# Substitutions in a nanobody modelled against an ArsR family regulator

The target is a bacterial ArsR family transcriptional regulator: MSRIVPDPLIAESAALIGDPTRAAMLGVLMDGRARTAKELAGLAGVSAQTASGHIAKMTAAGLIAVAKQGRHRYVRLAGPHVAEILERLMTLAALARPGNRARGAEDEAFRHARTCYDHLAGRLALDLVEALVRRDVLRRGHDGFEPTLSGERWFRALGVDVARARCSTRAFARCCLDWSERRDHLAGALGAALLKALLARGYLERRREGRTVDVTAAGRRFFAEEMPPPRASAAADRAGGEKAAEQQRA

Starting nanobody (both chains numbered sequentially): QVQLVESGGGLVQAGGSLRLSCGASGTTFRLPNMGWYRQASGKQRELVASITILGSTDYADSVKGRFTISRDNAKNTVYLQMNSLKPEDTAVYYCKAVSLGHFNPRLYWGQGTQVTVSS

Predicted complex (target, then binder):
């Protein structure tokens, strides 16, 4: 059991996140990519000196981490837990301003599929997990998800090494609750491996900048096959039987 | 789509002043970071000044004490007051904004406005 932290760090952490420049830098890092300090400065619109000061503050507070790779220093979010907190803050901010939302193709694309650090988020991710549970590929457990025997074959066919994901030092297959949808998507080592596999197979594509993930033509075929609509009689409690059957024709 | 439109550039004699404006349209979000960059002929684009929605500013050393950045948050408009202009300030000046909707950052640039300082 973790020790209780005795100081008022919530106010310090919140003040760090509330700064417009630091929020922009954290937003740049939400796609899980590592960036140099110079890249962060440019993307946040400040000098290298100003960016360095912000990086030092966020590193000291555990919001970001600096890693040396060869002769280069790179910055990334400290981990998926930071990204999840930022997602929840975004949801909270949206609830505080209901009905005042931009709408358009770009906003719809972001809601459909995006990264949350190293795993897939958005409606696609939520729908995929539900389909995998219906197909007995995954089962919900107390602390997350567990692949079935057929599920291990499903993941292996995608090139996901389930055994390697189990041996990771991080949580294997954690639930990640989307606050506004009250539905789970797959996180943890298995969720990260799944996103990596979908990208590697060309079903999803990252954009050069930002968190939106595009579904390719191959991806649309894959997801259509893997996420068939629920059977009409199984969906009858939410809609009339004829309604559900009609909706499945597409 | 966010669009940035600069105005206020032109020809001015050394020692003179100009005030640049940049208005943002196509968004209801207030933009957390806005600023000015400049690009002289044959040189790389460089930061001149930036300002956050909370009023924190950042200036290039070459313009400190001569240039002042300000913003009108209600209009999503940023201004650059340029005093004591020098021929070295001759450049195309670009407005930049950072949008951070849903922690999905997007960068926007204006088309630029020419500032020419004659000796």
């Amino acid at each position: 059991m973790s020790r209780i932290v005795p100081d008022p760090l919530i106010a310090e952490s919140a003040a760090l996140i509330g700064d417009p420049t630091r929020a922009a830098m954290l937003g740049v890092l939400m796609d899980g990519r590592a960036r140099t300090a110079k890249e962060l400065a440019g993307l946040a619109g400040v000098s290298a000196q100003t960016a360095s000061g912000h990086i030092a503050k966020m590193t000291a507070a555990g919001l970001i981490a600096v890693a040396k790779q060869g002769r280069h220093r790179y910055v990334r979010l400290a981990g998926p837990h930071v990204a999840e907190i930022l997602e929840r803050l975004m949801t909270l901010a949206a609830l505080a301003r209901p009905g005042n939302r931009a709408r358009g193709a770009e906003d719809e694309a972001f809601r459909h599929a995006r990264t949350c650090y190293d795993h897939l988020a958005g409606r696609l991710a939520l729908d995929l997990v539900e389909a995998l549970v219906r197909r007995d590929v995954l089962r919900r457990g107390h602390d997350g998800f567990e692949p079935t025997l057929s599920g291990e074959r499903w993941f292996r066919a995608l090139g996901v090494d389930v055994a390697r994901a189990r041996c990771s030092t991080r949580a294997f297959a954690r639930c990640c609750l989307d606050w506004s949808e009250r539905r789970d998507h797959l996180a943890g080592a298995l969720g990260a491996a799944l996103l990596k596999a979908l990208l590697a197979r060309g079903y999803l594509e990252r954009r050069r900048e930002g968190r939106t993930v595009d579904v390719t033509a191959a991806g649309r075929r894959f997801f259509a096959e893997e996420m068939p609509p629920p059977r009409a009689s199984a969906a009858a409690d939410r809609a009339g039987g004829e309604k559900a059957a009609e909706q499945q024709r597409a | 789509q966010v669009q940035l439109v600069e105005s206020g550039g032109g020809l001015v004699q050394a020692g003179g002043s100009l005030r640049l404006s940049c208005g943002a349209s196509g968004t209801t979000f207030r933009l957390p970071n806005m600023g000015w960059y400049r690009q002289a002929s044959g040189k790389q684009r460089e930061l001149v000044a930036s300002i956050t929605i909370l009023g924190s500013t950042d200036y290039a050393d070459s313009v400190k004490g001569r240039f002042t950045i300000s913003r009108d948050n209600a209009k999503n408009t940023v201004y650059l007051q340029m005093n004591s202009l020098k021929p070295e300030d001759t450049a195309v000046y670009y407005c930049k904004a950072v949008s951070l909707g849903h922690f999905n950052p997007r960068l926007y640039w204006g088309q630029g406005t020419q500032v020419t300082v004659s000796s």

All structures and outcomes below are computed, and none reflects a measured affinity.

## Step 1: Val98 to Gln, Phe103 to Ile

The predicted effect is strongly detrimental relative to the starting design, the initial reference. No reliable pose emerges. In the reference, CDR3 residue Val98 grazes target Ala24, Leu43 and Ala44, while Phe103 rests against target Ala23, Gly27, Leu86 and Met90. Both sites are nonpolar, so either the added amide or the lost ring could be responsible.

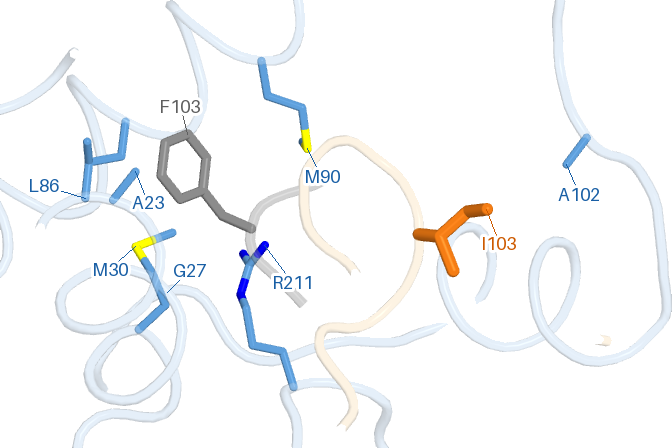
Phe103 to Ile, laid onto the reference pose near target Ala23, Gly27, Leu86 and Met90, with the old side chain gray, the new one orange and target residues blue. Each close-up shows one of several predicted models, with close polar atoms joined by dashes; some don't hold up in repeat predictions, and the text doesn't count them.

## Step 2: Asn33 to Ser, Leu100 to Arg

These substitutions greatly loosen the binder's modelled grip, leaving its placement uncertain. Asn33, in CDR1, normally hydrogen-bonds to target Thr21 and the Ala44 backbone, which serine may be too short to reach. Arginine brings charge to where Leu100 covers target Ala23 and Ala24.

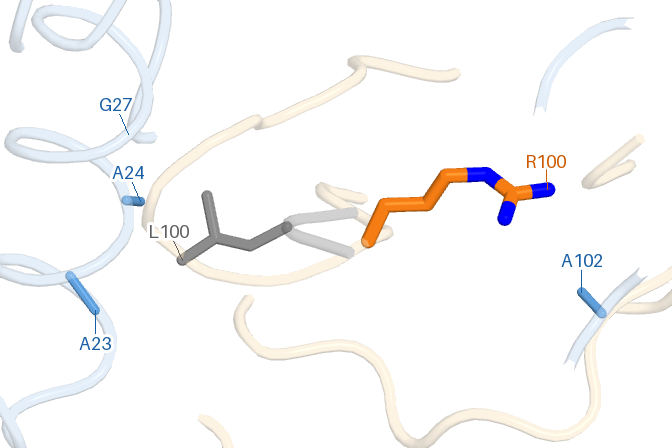
Leu100 to Arg, laid onto the reference pose near target Ala23, Ala24 and Gly27.

## Step 3: Asn33 to Thr, His102 to Tyr

With this pair, the binder is predicted to roughly match the reference, which is retained. Thr33 loses both hydrogen bonds and only brushes target Ala44. Tyr102 keeps the histidine's contacts with target Phe110 and Arg211, adding packing on Met90 and a hydrogen bond to Arg111. Gain and loss may cancel.

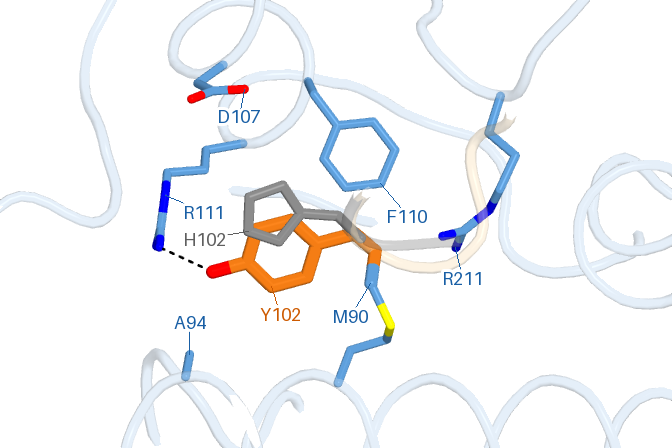
His102 to Tyr beside target Met90, Phe110, Arg111 and Arg211.

## Step 4: Thr28 to Val, Val98 to Arg

Predicted binding falls sharply, and no dependable complex forms. Thr28 only skims target Asn100 in the reference, making Arg98 the likelier cause. Like glutamine earlier, it places a long polar side chain against a nonpolar patch.

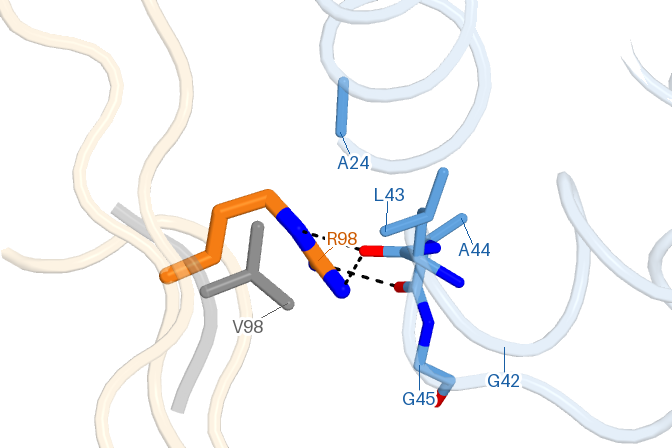
Val98 to Arg near target Ala24, Leu43 and Ala44.

## Step 5: Asn104 to Thr, Leu107 to Gly

The target is expected to find this variant an essentially unchanged partner, and the reference stands. Thr104 exchanges contacts with target Phe110 and Arg211 for packing on Gly210. Gly107 gives up target Leu43, and binder His102 loses its backbone bond to target Arg211. These contacts seem individually modest in value.

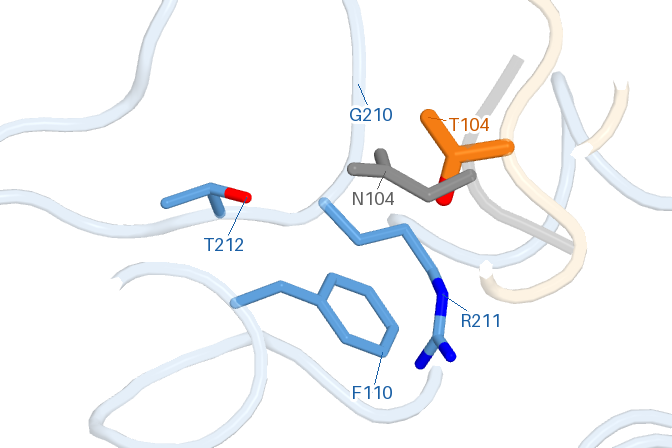
Asn104 to Thr beside target Phe110, Gly210 and Arg211.

## Step 6: Asn33 to Gln, Ser50 to Ile

This pair makes the binder far worse in prediction, with no credible pose. Asn33 and CDR2 residue Ser50 hydrogen-bond to the backbone of target Ala44 and Gly45, respectively. Glutamine lengthens one partner and isoleucine removes the other's hydroxyl, plausibly spoiling a close polar fit.

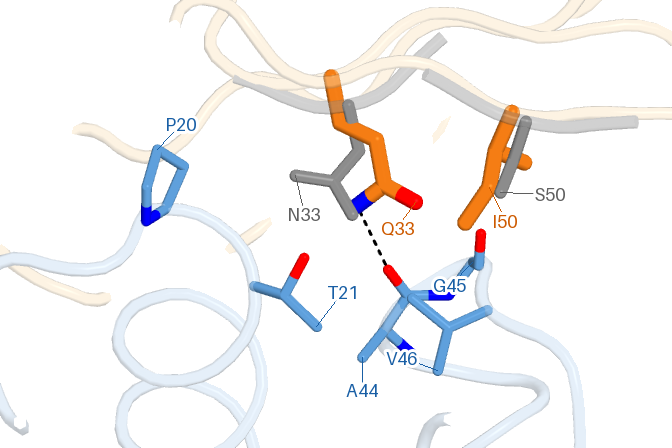
Asn33 to Gln and Ser50 to Ile near target Thr21, Ala44 and Gly45.

## Step 7: His102 to Ile, Asn104 to Trp

The computed verdict is detrimental. Both original residues contact target Phe110 and hydrogen-bond to Arg211. Ile102 instead lies against target Ala94 and Arg101, and Trp104 against Gly27. A new hydrogen bond from binder Thr28 to target Asn100 apparently does not compensate.

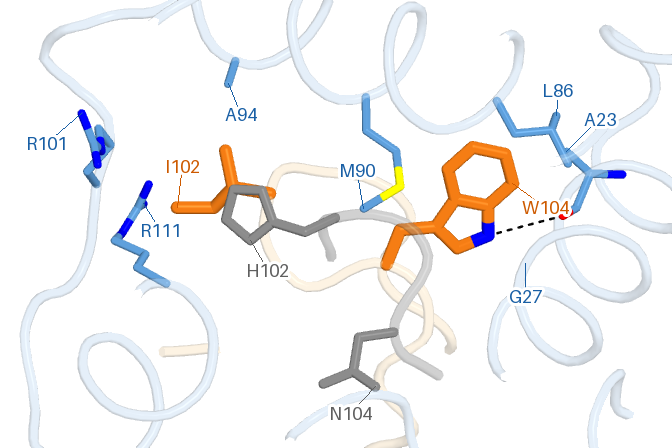
His102 to Ile and Asn104 to Trp near target Gly27, Ala94 and Arg101.

## Step 8: Leu100 to Ile, Pro105 to Ile

The modelled grip stays about as it was, so neither substitution is adopted. Ile100 still covers target Ala23 and Ala24, while Ile105 keeps Val28 and trades Gly27 for Leu43. Similar aliphatic side chains appear able to serve this greasy surface.

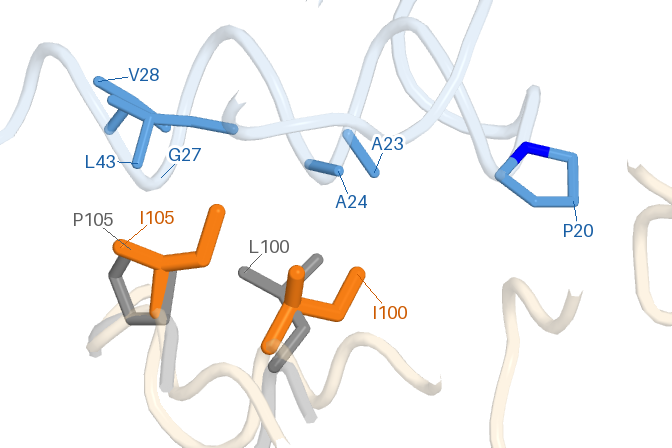
Leu100 to Ile and Pro105 to Ile beside target Ala23, Ala24, Val28 and Leu43.

## Step 9: Pro105 to Met, Arg106 to Tyr

This variant is predicted to underperform the reference. Met105 reaches target Val28 and Leu43, as the tolerated isoleucine did, but Tyr106 forfeits the salt bridge to target Glu106. Binder Phe103 also slips off target Ala23 and Gly27. Lost charge pairing and disturbed packing may both contribute.

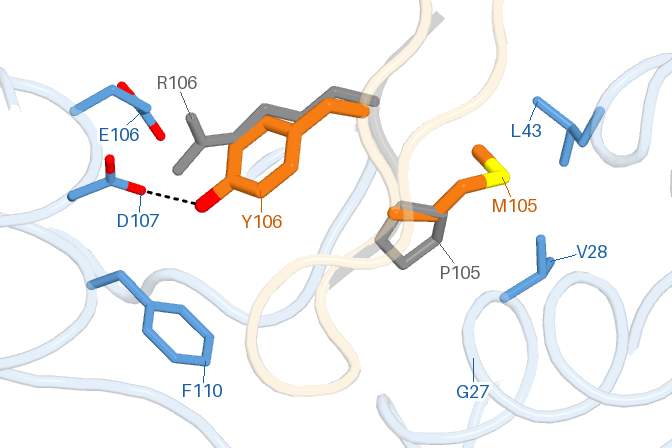
Pro105 to Met and Arg106 to Tyr near target Val28, Leu43, Glu106 and Phe110.

## Step 10: Pro32 to Arg, Asn104 to Tyr

Computed binding drops steeply. Arg32, like the proline, makes only glancing contact near target Pro20. Tyr104 leaves target Phe110 and Arg211 for Gly27, Val28, Glu209 and Gly210, hydrogen-bonding to the last two. Binder Ser50 loses its bond to target Gly45. Given the new interactions, the contacts do not explain so large a decline.

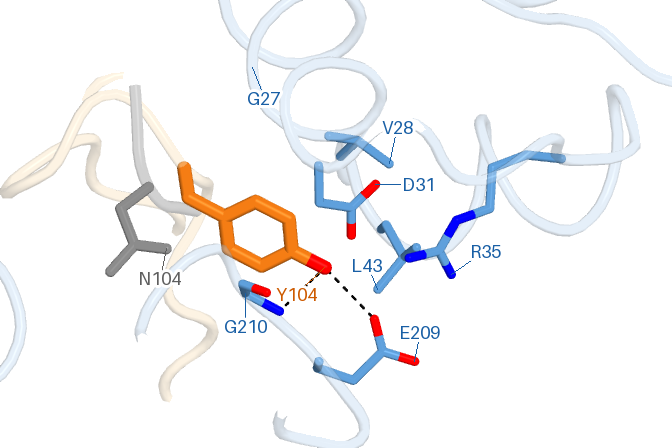
Asn104 to Tyr beside target Gly27, Val28, Glu209 and Gly210.

## Step 11: Leu100 to Tyr, Arg106 to Asn

The target is expected to find this a looser partner. Tyr100 preserves packing on target Ala23 and Ala24 and adds Pro20, whereas Asn106 holds no lasting contact. As in step 9, losing the arginine opposite target Glu106 is a plausible cause.

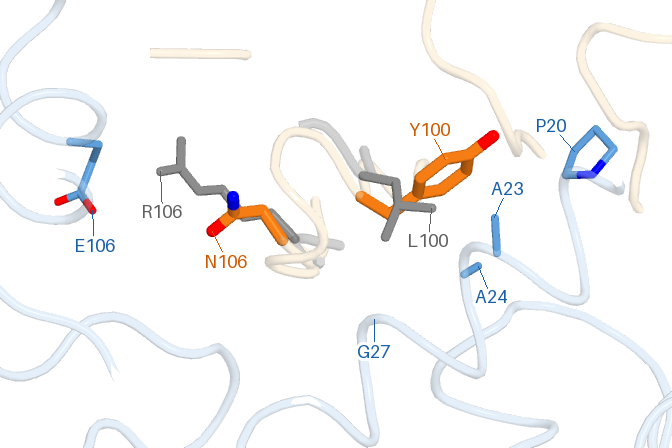
Leu100 to Tyr and Arg106 to Asn near target Pro20, Ala23, Ala24 and Glu106.

## Step 12: Gly101 to Lys, His102 to Tyr

This pair improves predicted binding, and the variant becomes the reference. Gly101 has no persistent contact, but Lys101 forms a salt bridge with target Asp107. Tyr102 retains target Phe110 and extends to Asp107 and Trp179. A positive charge and a larger ring plausibly suit this acidic and aromatic surface, although neither is tested alone.

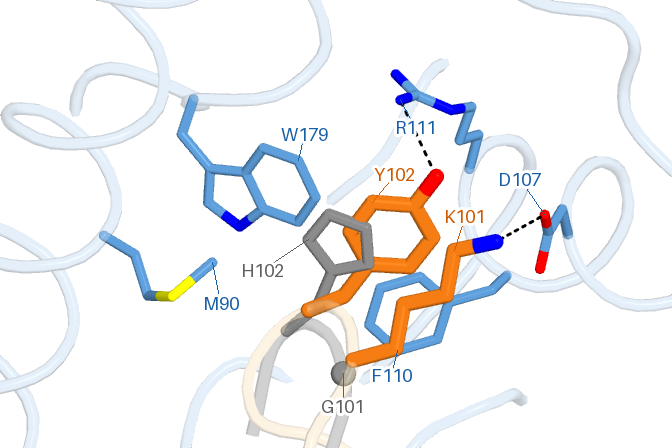
Gly101 to Lys and His102 to Tyr beside target Asp107, Phe110 and Trp179.

## Step 13: Asn33 to Trp, Tyr102 to Trp

Against the updated reference, the modelled effect is severely detrimental. Trp33 keeps the backbone bond to target Ala44 and spreads over Ala44, Gly45 and Val46. Trp102 keeps target Phe110 but shifts from Asp107 and Trp179 toward Met90 and Ala94. Binder Ile53 loses target Pro20, suggesting that the added bulk displaces neighbouring contacts.

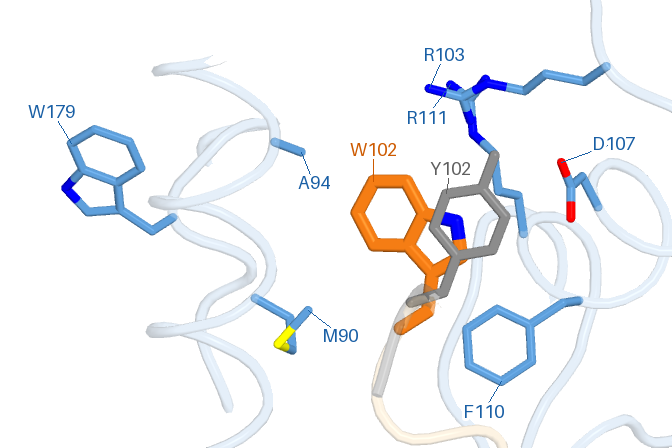
Tyr102 to Trp near target Met90, Ala94, Phe110 and Trp179.

## Step 14: Asn33 to Asp, Leu100 to Pro

The predicted grip weakens drastically, and no trustworthy pose remains. Aspartate lacks the amide that presumably donates Asn33's hydrogen bond to the backbone of target Ala44. Proline could distort CDR3 and uncover target Ala23 and Ala24.

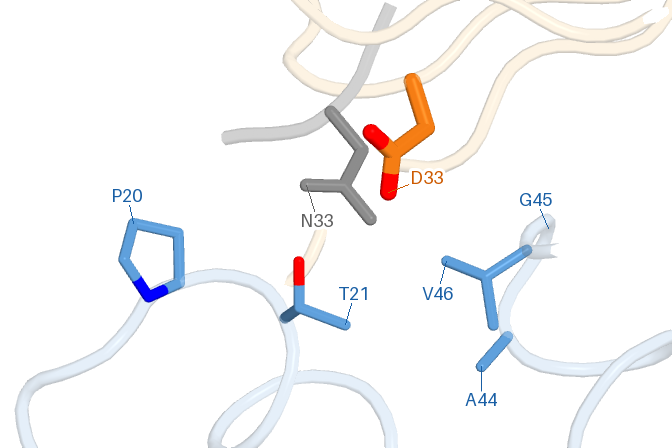
Asn33 to Asp near target Thr21, Ala44 and Gly45.

## Step 15: Pro32 to Phe, Val98 to Ile

This variant is predicted to outbind the reference and replaces it. Ile98 settles against target Ala44, which valine only grazes, while Phe32 makes no sustained contact. Binder Asn33 switches its hydrogen bond from target Ala44 to the Pro20 backbone, and binder Tyr102 gains target Met90. Better nonpolar filling may explain the gain, though Phe32 could act by reshaping CDR1.

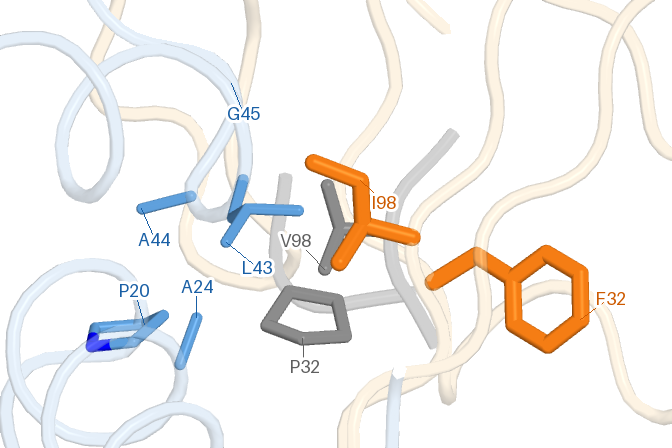
Pro32 to Phe and Val98 to Ile near target Pro20, Ala24, Leu43 and Ala44.

## Step 16: Asp58 to Asn, Pro105 to Tyr

Modelled binding falls. Asp58, in CDR2, hydrogen-bonds to target Ser47 and Thr50, but Asn58 keeps only the Thr50 bond. Tyr105 leaves target Ala24 and Gly27 for Leu43, and binder Phe103 also loses target Gly27. A thinner polar network or crowding by the ring could account for the decline.

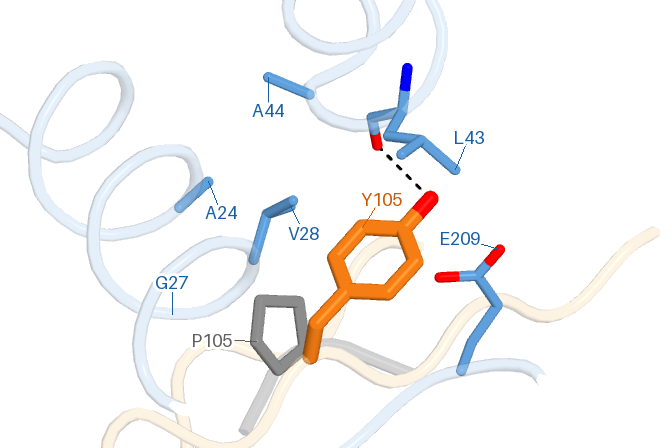
Pro105 to Tyr beside target Ala24, Gly27, Val28 and Leu43.

## Step 17: Asn33 to Gln, Asp58 to Asn

The binder is predicted to bind much worse, so the reference is kept. Gln33 bonds to the backbone of target Ala44 and Gly45 instead of Pro20, while Asn58 preserves the bonds to target Ser47 and Thr50. The contacts offer no clear explanation, although both substitutions also occur in earlier weakened variants.

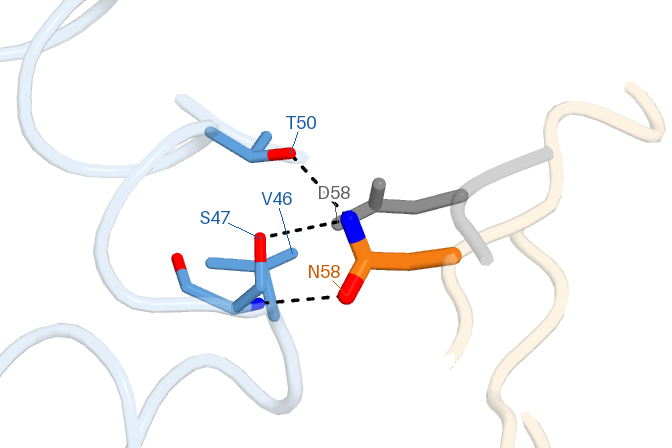
Asp58 to Asn beside target Val46, Ser47 and Thr50.

## What the predictions favor

The best design comes from step 15 and carries Pro32 to Phe, Val98 to Ile, Gly101 to Lys and His102 to Tyr. It is predicted to bind better than the starting nanobody, with moderate confidence in the interface.

Its sequence is: QVQLVESGGGLVQAGGSLRLSCGASGTTFRLFNMGWYRQASGKQRELVASITILGSTDYADSVKGRFTISRDNAKNTVYLQMNSLKPEDTAVYYCKAISLKYFNPRLYWGQGTQVTVSS

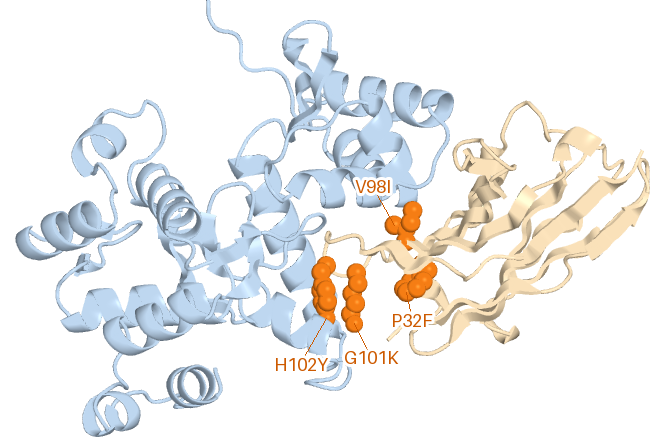
The final complex, with the target pale blue, the binder pale orange and side chains that differ from the start as orange spheres.

Because substitutions come in pairs, preferences at single positions are inferences. The predictions favor a nonpolar CDR3 core, with Ile98 on target Ala44, leucine or isoleucine at binder position 100 over target Ala24, Phe103 against target Ala23, Gly27, Leu86 and Leu89, and proline or isoleucine at binder position 105 over target Val28. Beside this core, they favor Tyr102 against target Met90 and Phe110, with positive Lys101 and Arg106 facing target Asp107 and Glu106.

Elsewhere, compact polar side chains fare best. Binder Asn33, Ser50 and Asp58 hydrogen-bond to target Pro20, Gly45 and the Ser47/Thr50 pair, respectively, while binder residues 52 to 54 cover target Pro20. Binder position 104 accepts asparagine or threonine.

On the binder, the predictions argue against long polar or charged residues at 98, arginine or proline at 100, large rings at 33, 104 and 105, tryptophan or isoleucine at 102, and removing the charge at 58 or 106.